Interviewer: The target is a GreA/GreB transcription elongation factor C-terminal domain-containing protein from Cytophagales: MKPIIKKSDEKAIRFLMENLSASERTKEMGTLQSELMRAEIVEDDKIPETVIQMGSYFEVQEISSKKRLRYSLTFPKQANLAENKLSIFSPIGVALIGFHQGQEFEWNLPAGMRKFKIEKVSQPTLSSAE

The starting design is a 65-residue minibinder: GESEEERVHRERLEEAYKITKVAYKRAVEEGDSDEQLFDLLYMLPSNLVSLKEIRELLRKVKAEN

Folding the sequences together gives this model.
Amino acid sequence: MKPIIKKSDEKAIRFLMENLSASERTKEMGTLQSELMRAEIVEDDKIPETVIQMGSYFEVQEISSKKRLRYSLTFPKQANLAENKLSIFSPIGVALIGFHQGQEFEWNLPAGMRKFKIEKVSQPTLSSAE
Amino acid sequence: GESEEERVHRERLEEAYKITKVAYKRAVEEGDSDEQLFDLLYMLPSNLVSLKEIRELLRKVKAEN
């Protein structure tokens, strides 16, 4: 499955990775680089509302346990787990960018293979007048 | 002093410790198994520190509570 990533996000993420020192780089950034290379890059106004982009709120359910994870995807400087804000460079951020509501995926985790479903994706609103 | 590599690693351990504390508190509140908590910690801080370091951080946080 190809991720769908909007042009401005692709540019911003690449800029951040290119400006890291060697000691700041991680294997997850290599994975993210590969995902960006294979992604379908779309104009910003073409990205579907149900696709996880920078700033999206998402809910993911682990299917067997029904455990629900609720986070927003952010750039590293805004990451704060107490506020449920995860960096794009976190393993879950790298795994989810560009994927859509309703999508199921498998992940090899320390306790074994787990299956997840993206249950909800919401986009940030301008000015958050609501 | 401390080299850039040592500083980056120390800062990553500090951030991973903060993440581990929040995740542990939530895991206790939600009745998560140890396996669920390890999986969560892998998904959240693993690109900051190794799995071995995550295990040690969790042991430390459990001992504090």

How does it sit?

Designer: All structures and binding outcomes here are computed, not measured. The binder's second helix lays Tyr42, Met43 and Leu44 across a hydrophobic target surface that includes Leu81, Trp107 and Leu109, while its Asp39 pairs with target Arg114. The first helix and the loops add contacts around this patch.

Interviewer: Does the first swap, Arg26Tyr, reduce affinity?

Designer: Yes, predicted affinity falls. From the first helix, Arg26 hydrogen-bonds to target Asn84 and the backbone of Leu81 and Ala82. Tyrosine probably cannot reproduce that network, though the variant cannot be placed reliably.

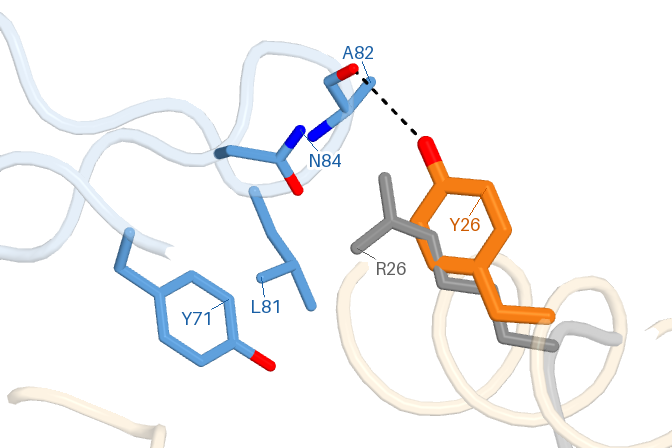
Arg26Tyr is shown with the old side chain gray, the new one orange, and target Tyr71, Leu81, Ala82 and Asn84 blue. The close-ups each come from a single predicted structure, whose polar contacts are dashed; the text goes by what most predictions agree on, which may be fewer bonds.

Interviewer: Suppose I claim Asp32Gln makes a better binder. Do you agree?

Designer: I disagree; it is predicted to bind worse. This loop aspartate forms a salt bridge with target Lys67. The variant's pose is uncertain, but losing the negative charge is a plausible cause.

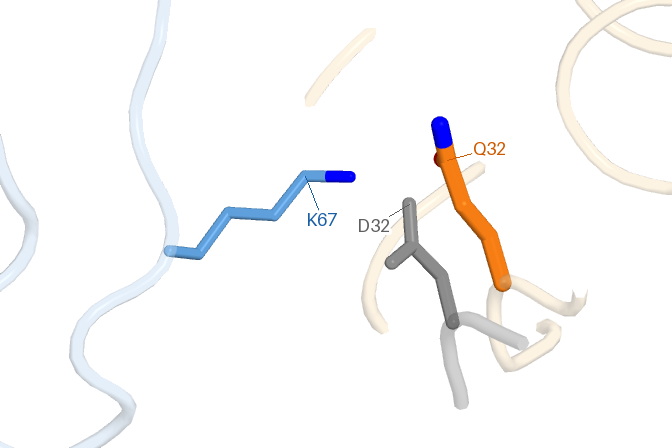
Asp32Gln is shown beside target Lys67.

Interviewer: Would a Glu35Asp variant lose grip?

Designer: No, its modelled grip stays about the same. The shorter side chain on the second helix still rests against target Ala111 but gives up the salt bridge to Arg114, which suggests that bridge is dispensable.

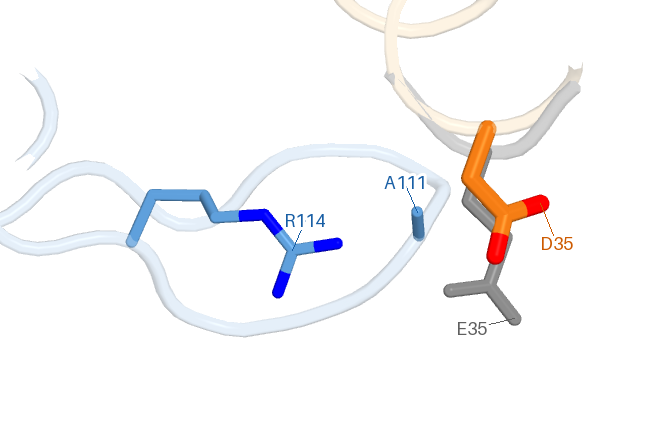
Glu35Asp appears with target Ala111 and Arg114.

Interviewer: Does Asn47Lys lower affinity?

Designer: No, predicted affinity rises, and this becomes the working design. The loop asparagine touches target Thr26, Glu28 and Pro91 and hydrogen-bonds to the Phe89 backbone, whereas lysine has no lasting partner. Elsewhere, binder Tyr42 gains a hydrogen bond to target Lys27 and binder Leu51 meets target Pro110, while binder Arg12 leaves target Glu24. Those shifts may help, as may a positive charge near the target's glutamates.

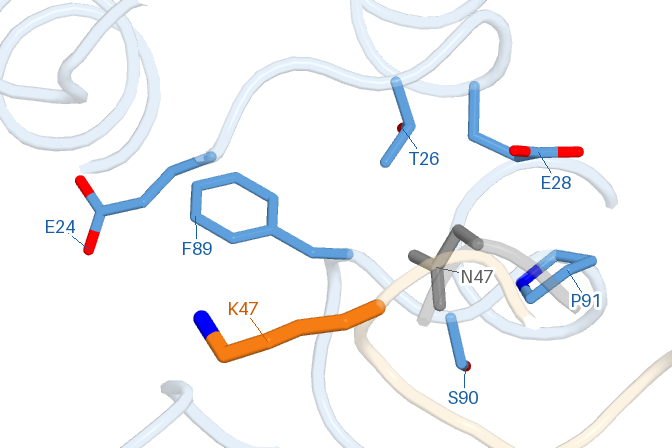
Asn47Lys is shown among target Glu24, Thr26, Glu28, Phe89 and Pro91.

Interviewer: Adding Arg26Asn improves binding: agree or disagree?

Designer: Disagree; computed binding is weaker. Asparagine loses the hydrogen bonds to target Leu81, Ala82 and Asn84. Together with the tyrosine trial, this suggests the site needs both arginine's reach and its hydrogen-bond donors.

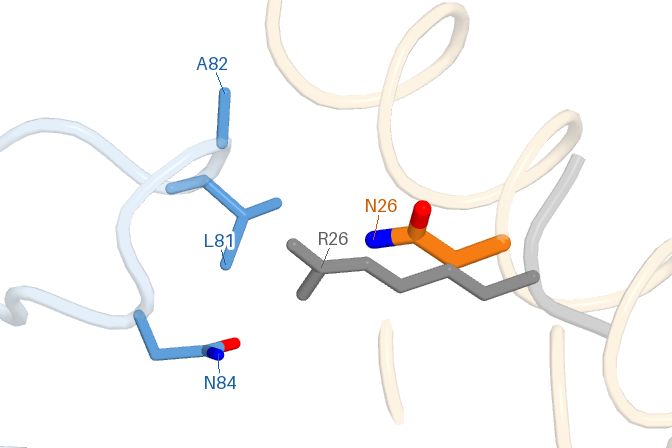
Arg26Asn appears with target Leu81, Ala82 and Asn84.

Interviewer: Would Phe38Trp loosen the binder's hold?

Designer: No, the expected hold is similar. Phenylalanine on the second helix lies against target Pro110, while tryptophan only grazes it, so the larger ring seems to offer nothing extra.

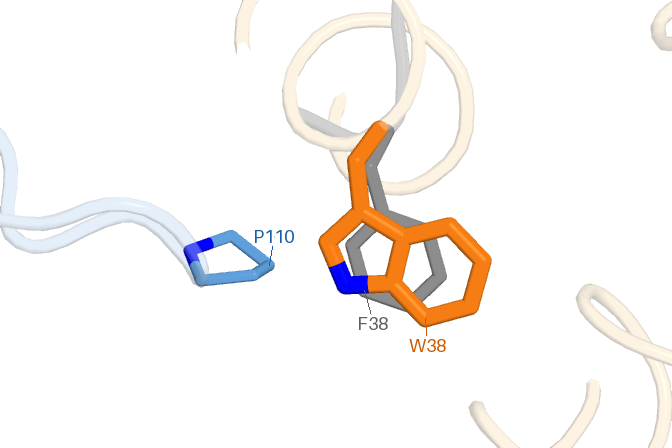
Phe38Trp is shown beside target Pro110.

Interviewer: Does Tyr42Trp cost affinity?

Designer: No, predicted affinity is steady. Tryptophan keeps the packing against target Leu109 and Pro110 and adds Pro91 and Trp107, but loses the hydrogen bond to Lys27. The changes may cancel, and tyrosine stays.

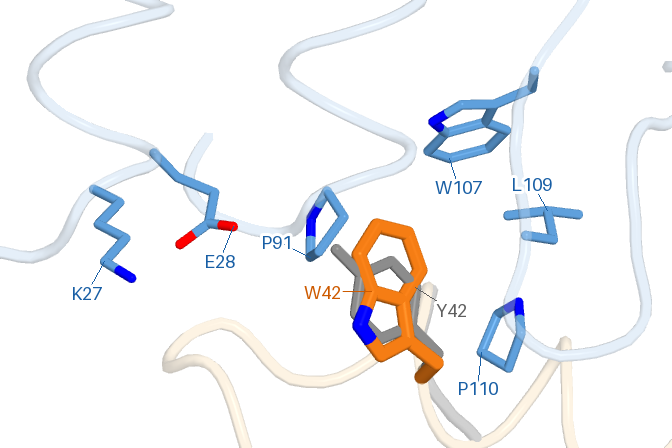
Tyr42Trp is shown among target Lys27, Pro91, Trp107, Leu109 and Pro110.

Interviewer: Say Val22Ile beats the working design. Do you agree?

Designer: I agree; it is predicted to bind better and is carried forward. Both side chains reach from the first helix to target Leu81 and Ala82. With the partners unchanged, my inference is that the extra carbon fills the space more snugly.

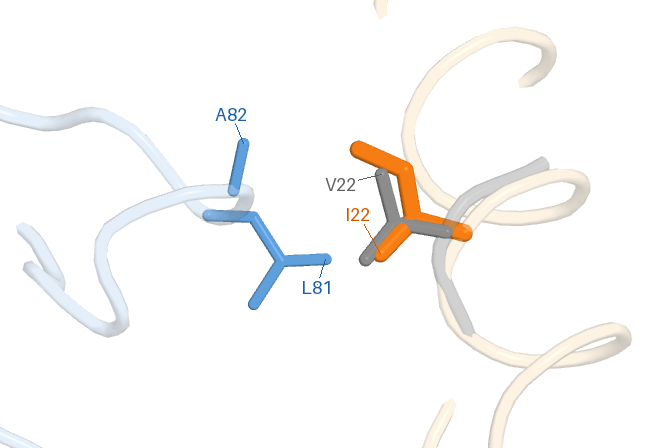
Val22Ile appears with target Leu81 and Ala82.

Interviewer: If Pro45Ile were made, would it lose grip?

Designer: No, its modelled grip is about equal, so proline stays. This loop proline only brushes target Ser90 and Pro91, and isoleucine makes no consistent contact. Nearby packing is traded: binder Met43 gains target Phe116, while binder Leu44 loses target Tyr71 and Leu81.

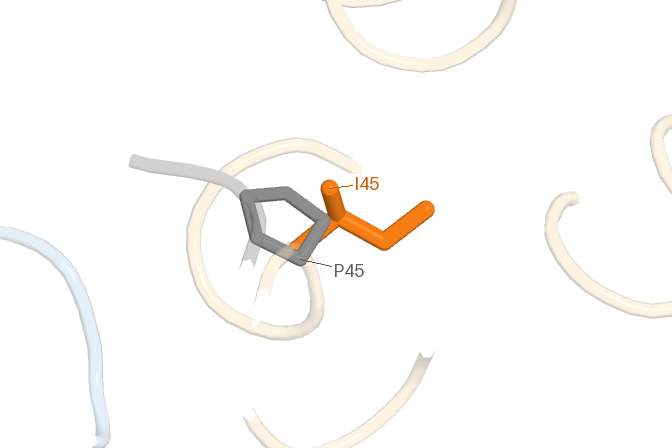
Pro45Ile is shown with no target residue near enough to draw.

Interviewer: Does Leu48Asp reduce affinity?

Designer: No, predicted affinity increases, and the swap joins the working design. The loop leucine hardly reaches target Thr26. Aspartate sits against it and hydrogen-bonds to the backbone of target Lys27. A polar side chain probably suits this spot because it can satisfy a backbone group that leucine cannot.

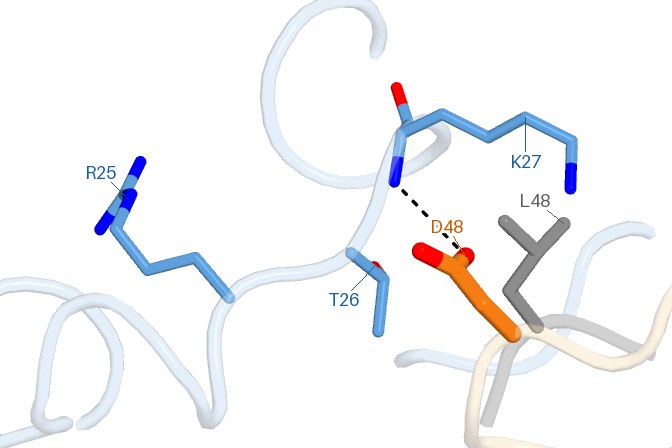
Leu48Asp appears with target Arg25, Thr26 and Lys27.

Interviewer: Met43Phe gives a better binder: agree or disagree?

Designer: Disagree; modelled binding is worse. Both residues nestle against target Ile92, Trp107 and Leu109 and keep a backbone hydrogen bond with Ile92. Binder Asp39 loses its packing against target Ala111, while binder Leu40 gains target Leu69. These contacts don't clearly explain the drop; perhaps flexible methionine fits better than a rigid ring.

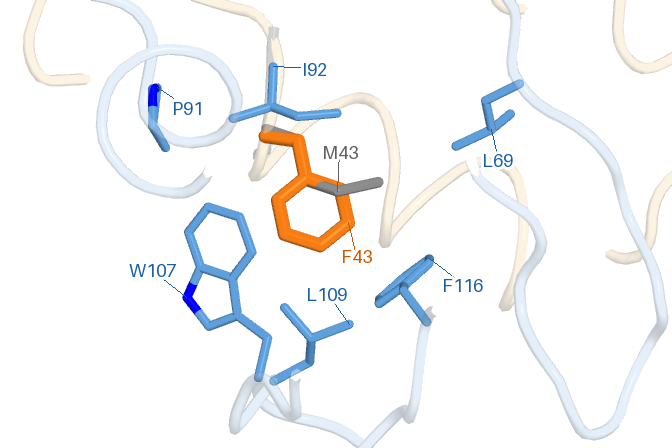
Met43Phe is shown among target Leu69, Ile92, Trp107 and Leu109.

Interviewer: Would Asp48Asn weaken the grip?

Designer: No, the predicted grip holds, and aspartate is kept. Asparagine still lies against target Thr26, with its hydrogen bond going to the backbone of Arg25 instead of Lys27. Hydrogen bonding therefore seems more important here than charge.

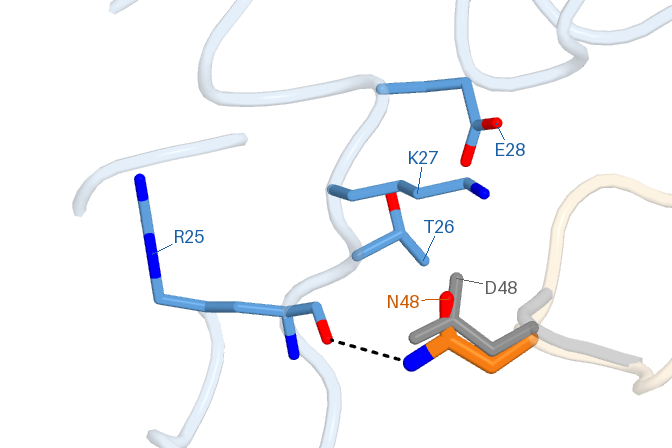
Asp48Asn appears with target Arg25, Thr26, Lys27 and Glu28.

Interviewer: Does Ser46Val lower affinity?

Designer: Yes, predicted affinity drops sharply. The loop serine tucks against target Phe89, a contact valine loses, and the distant binder Glu4 loses its hydrogen bonds to target Ser21 and Ser23. The branched side chain may not fit, shifting the whole binder.

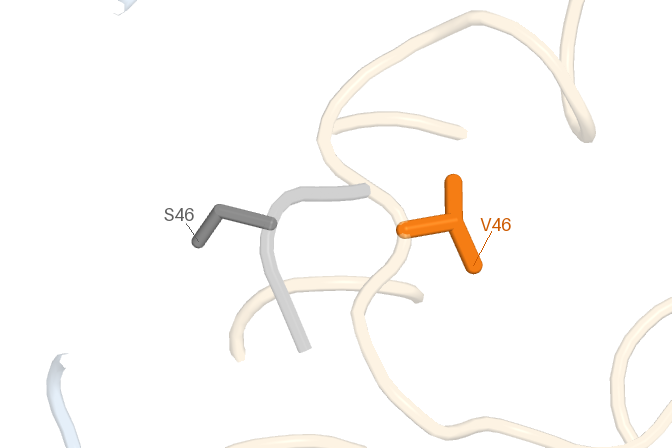
Ser46Val is shown with the old binder laid onto the new pose and no target residue near enough to draw.

Interviewer: Would you agree that Glu30Tyr binds better?

Designer: No, its computed binding is about equal. Glutamate on the first helix forms a salt bridge with target Lys67, which tyrosine only skims. Binder Asp32 pairs with the same lysine, perhaps making this bridge expendable.

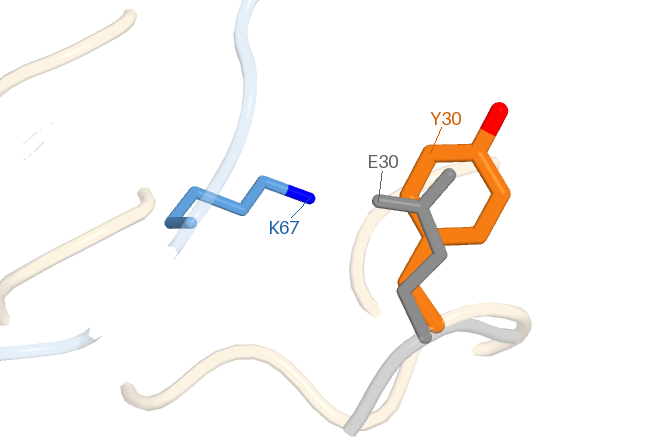
Glu30Tyr is shown beside target Lys67.

Interviewer: Would a Leu44Asn variant lose its hold?

Designer: Yes, its predicted hold loosens greatly, and no dependable pose emerges. Leucine fits against target Tyr71, Leu81 and Leu86. A polar amide probably pays to shed water there and gains little in return.

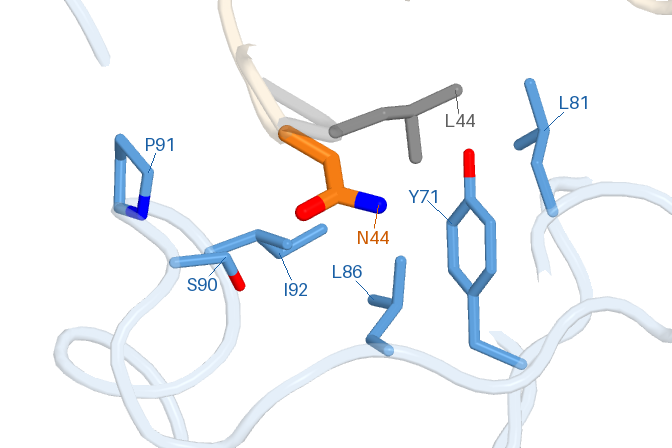
Leu44Asn is shown among target Tyr71, Leu81, Leu86 and Ile92.

Interviewer: Does Lys47Glu reduce affinity?

Designer: Yes, predicted affinity decreases. Lysine only brushes target Thr26 in the working design. Glutamate also edges up to target Glu24, which loses its salt bridge with binder Arg7, and binder Met43 loses its packing against target Ile92. Repulsion between like charges may be unsettling the interface.

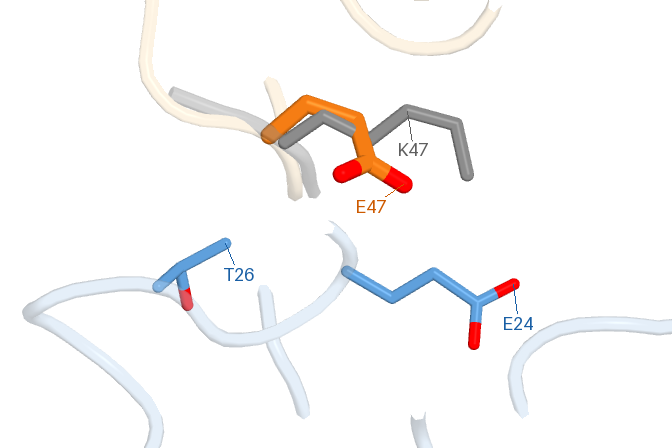
Lys47Glu appears with target Glu24 and Thr26.

Interviewer: Lys47Arg improves on the working design: agree or disagree?

Designer: Disagree; the two are predicted to bind about equally. Arginine likewise skims target Thr26, and binder Glu35 loses its bridge to target Arg114 at no apparent cost. Across asparagine, lysine, glutamate and arginine, positive charge seems to matter more than direct contact.

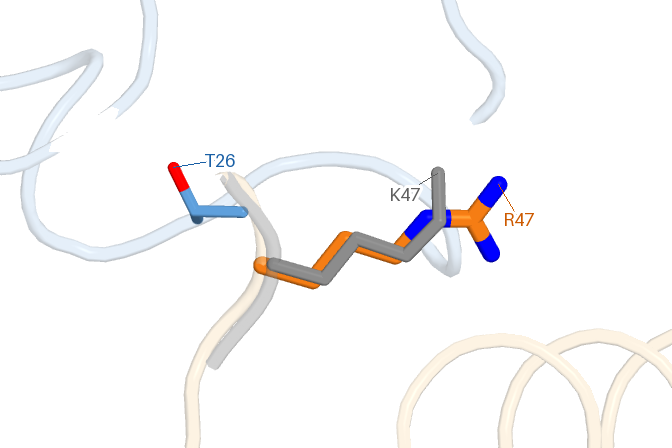
Lys47Arg is shown beside target Thr26.

Interviewer: Would Ser50Thr loosen the grip?

Designer: No, the expected grip is much the same. Neither side chain at this loop position keeps in contact with the target, so the added methyl probably has little to act on.

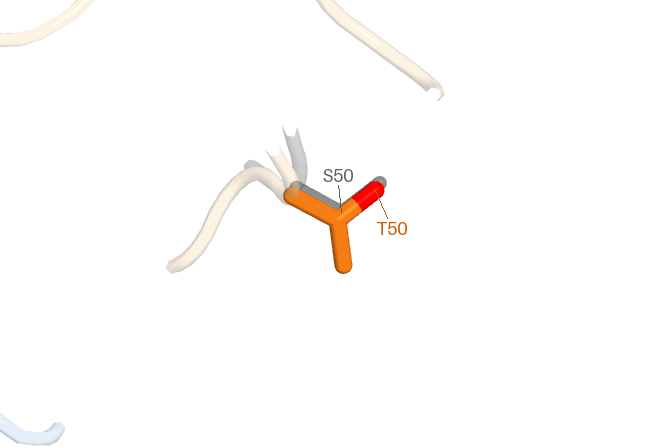
Ser50Thr is shown with no target residue near enough to draw.

Interviewer: Which design comes out best overall?

Designer: Val22Ile/Asn47Lys/Leu48Asp, which is predicted to bind far better than the start, with a confidently modelled interface. Its sequence is: GESEEERVHRERLEEAYKITKIAYKRAVEEGDSDEQLFDLLYMLPSKDVSLKEIRELLRKVKAEN

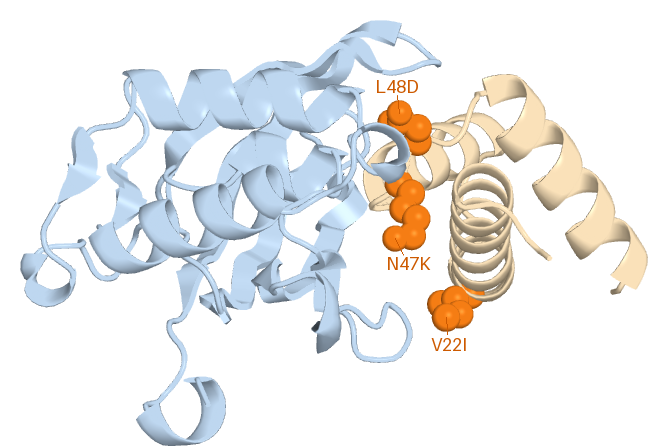
The final complex shows the target in pale blue, the binder in pale orange, and the side chains changed from the start as orange spheres.

Interviewer: So what does this target want from a binder?

Designer: The predictions favor a hydrophobic centre on the binder: Leu44 and Ile22 around target Leu81, Met43 against target Trp107 and Leu109, and aromatic rings at 38 and 42, where extra size adds nothing evident. Around it, they favor binder Arg26 for hydrogen bonds and Asp32 facing target Lys67. Binder Asp39 keeps its bridge to target Arg114, though no swap tests it.

In the binder loop after the second helix, they favor a small serine at 46, a positive charge at 47 and a short hydrogen-bonding side chain at 48. Positions 30, 35, 45 and 50 tolerate the swaps tried. The predictions argue against replacing Arg26, neutralizing Asp32, or placing phenylalanine at 43 or an acid at 47, and most strongly against polar asparagine at 44 or branched valine at 46.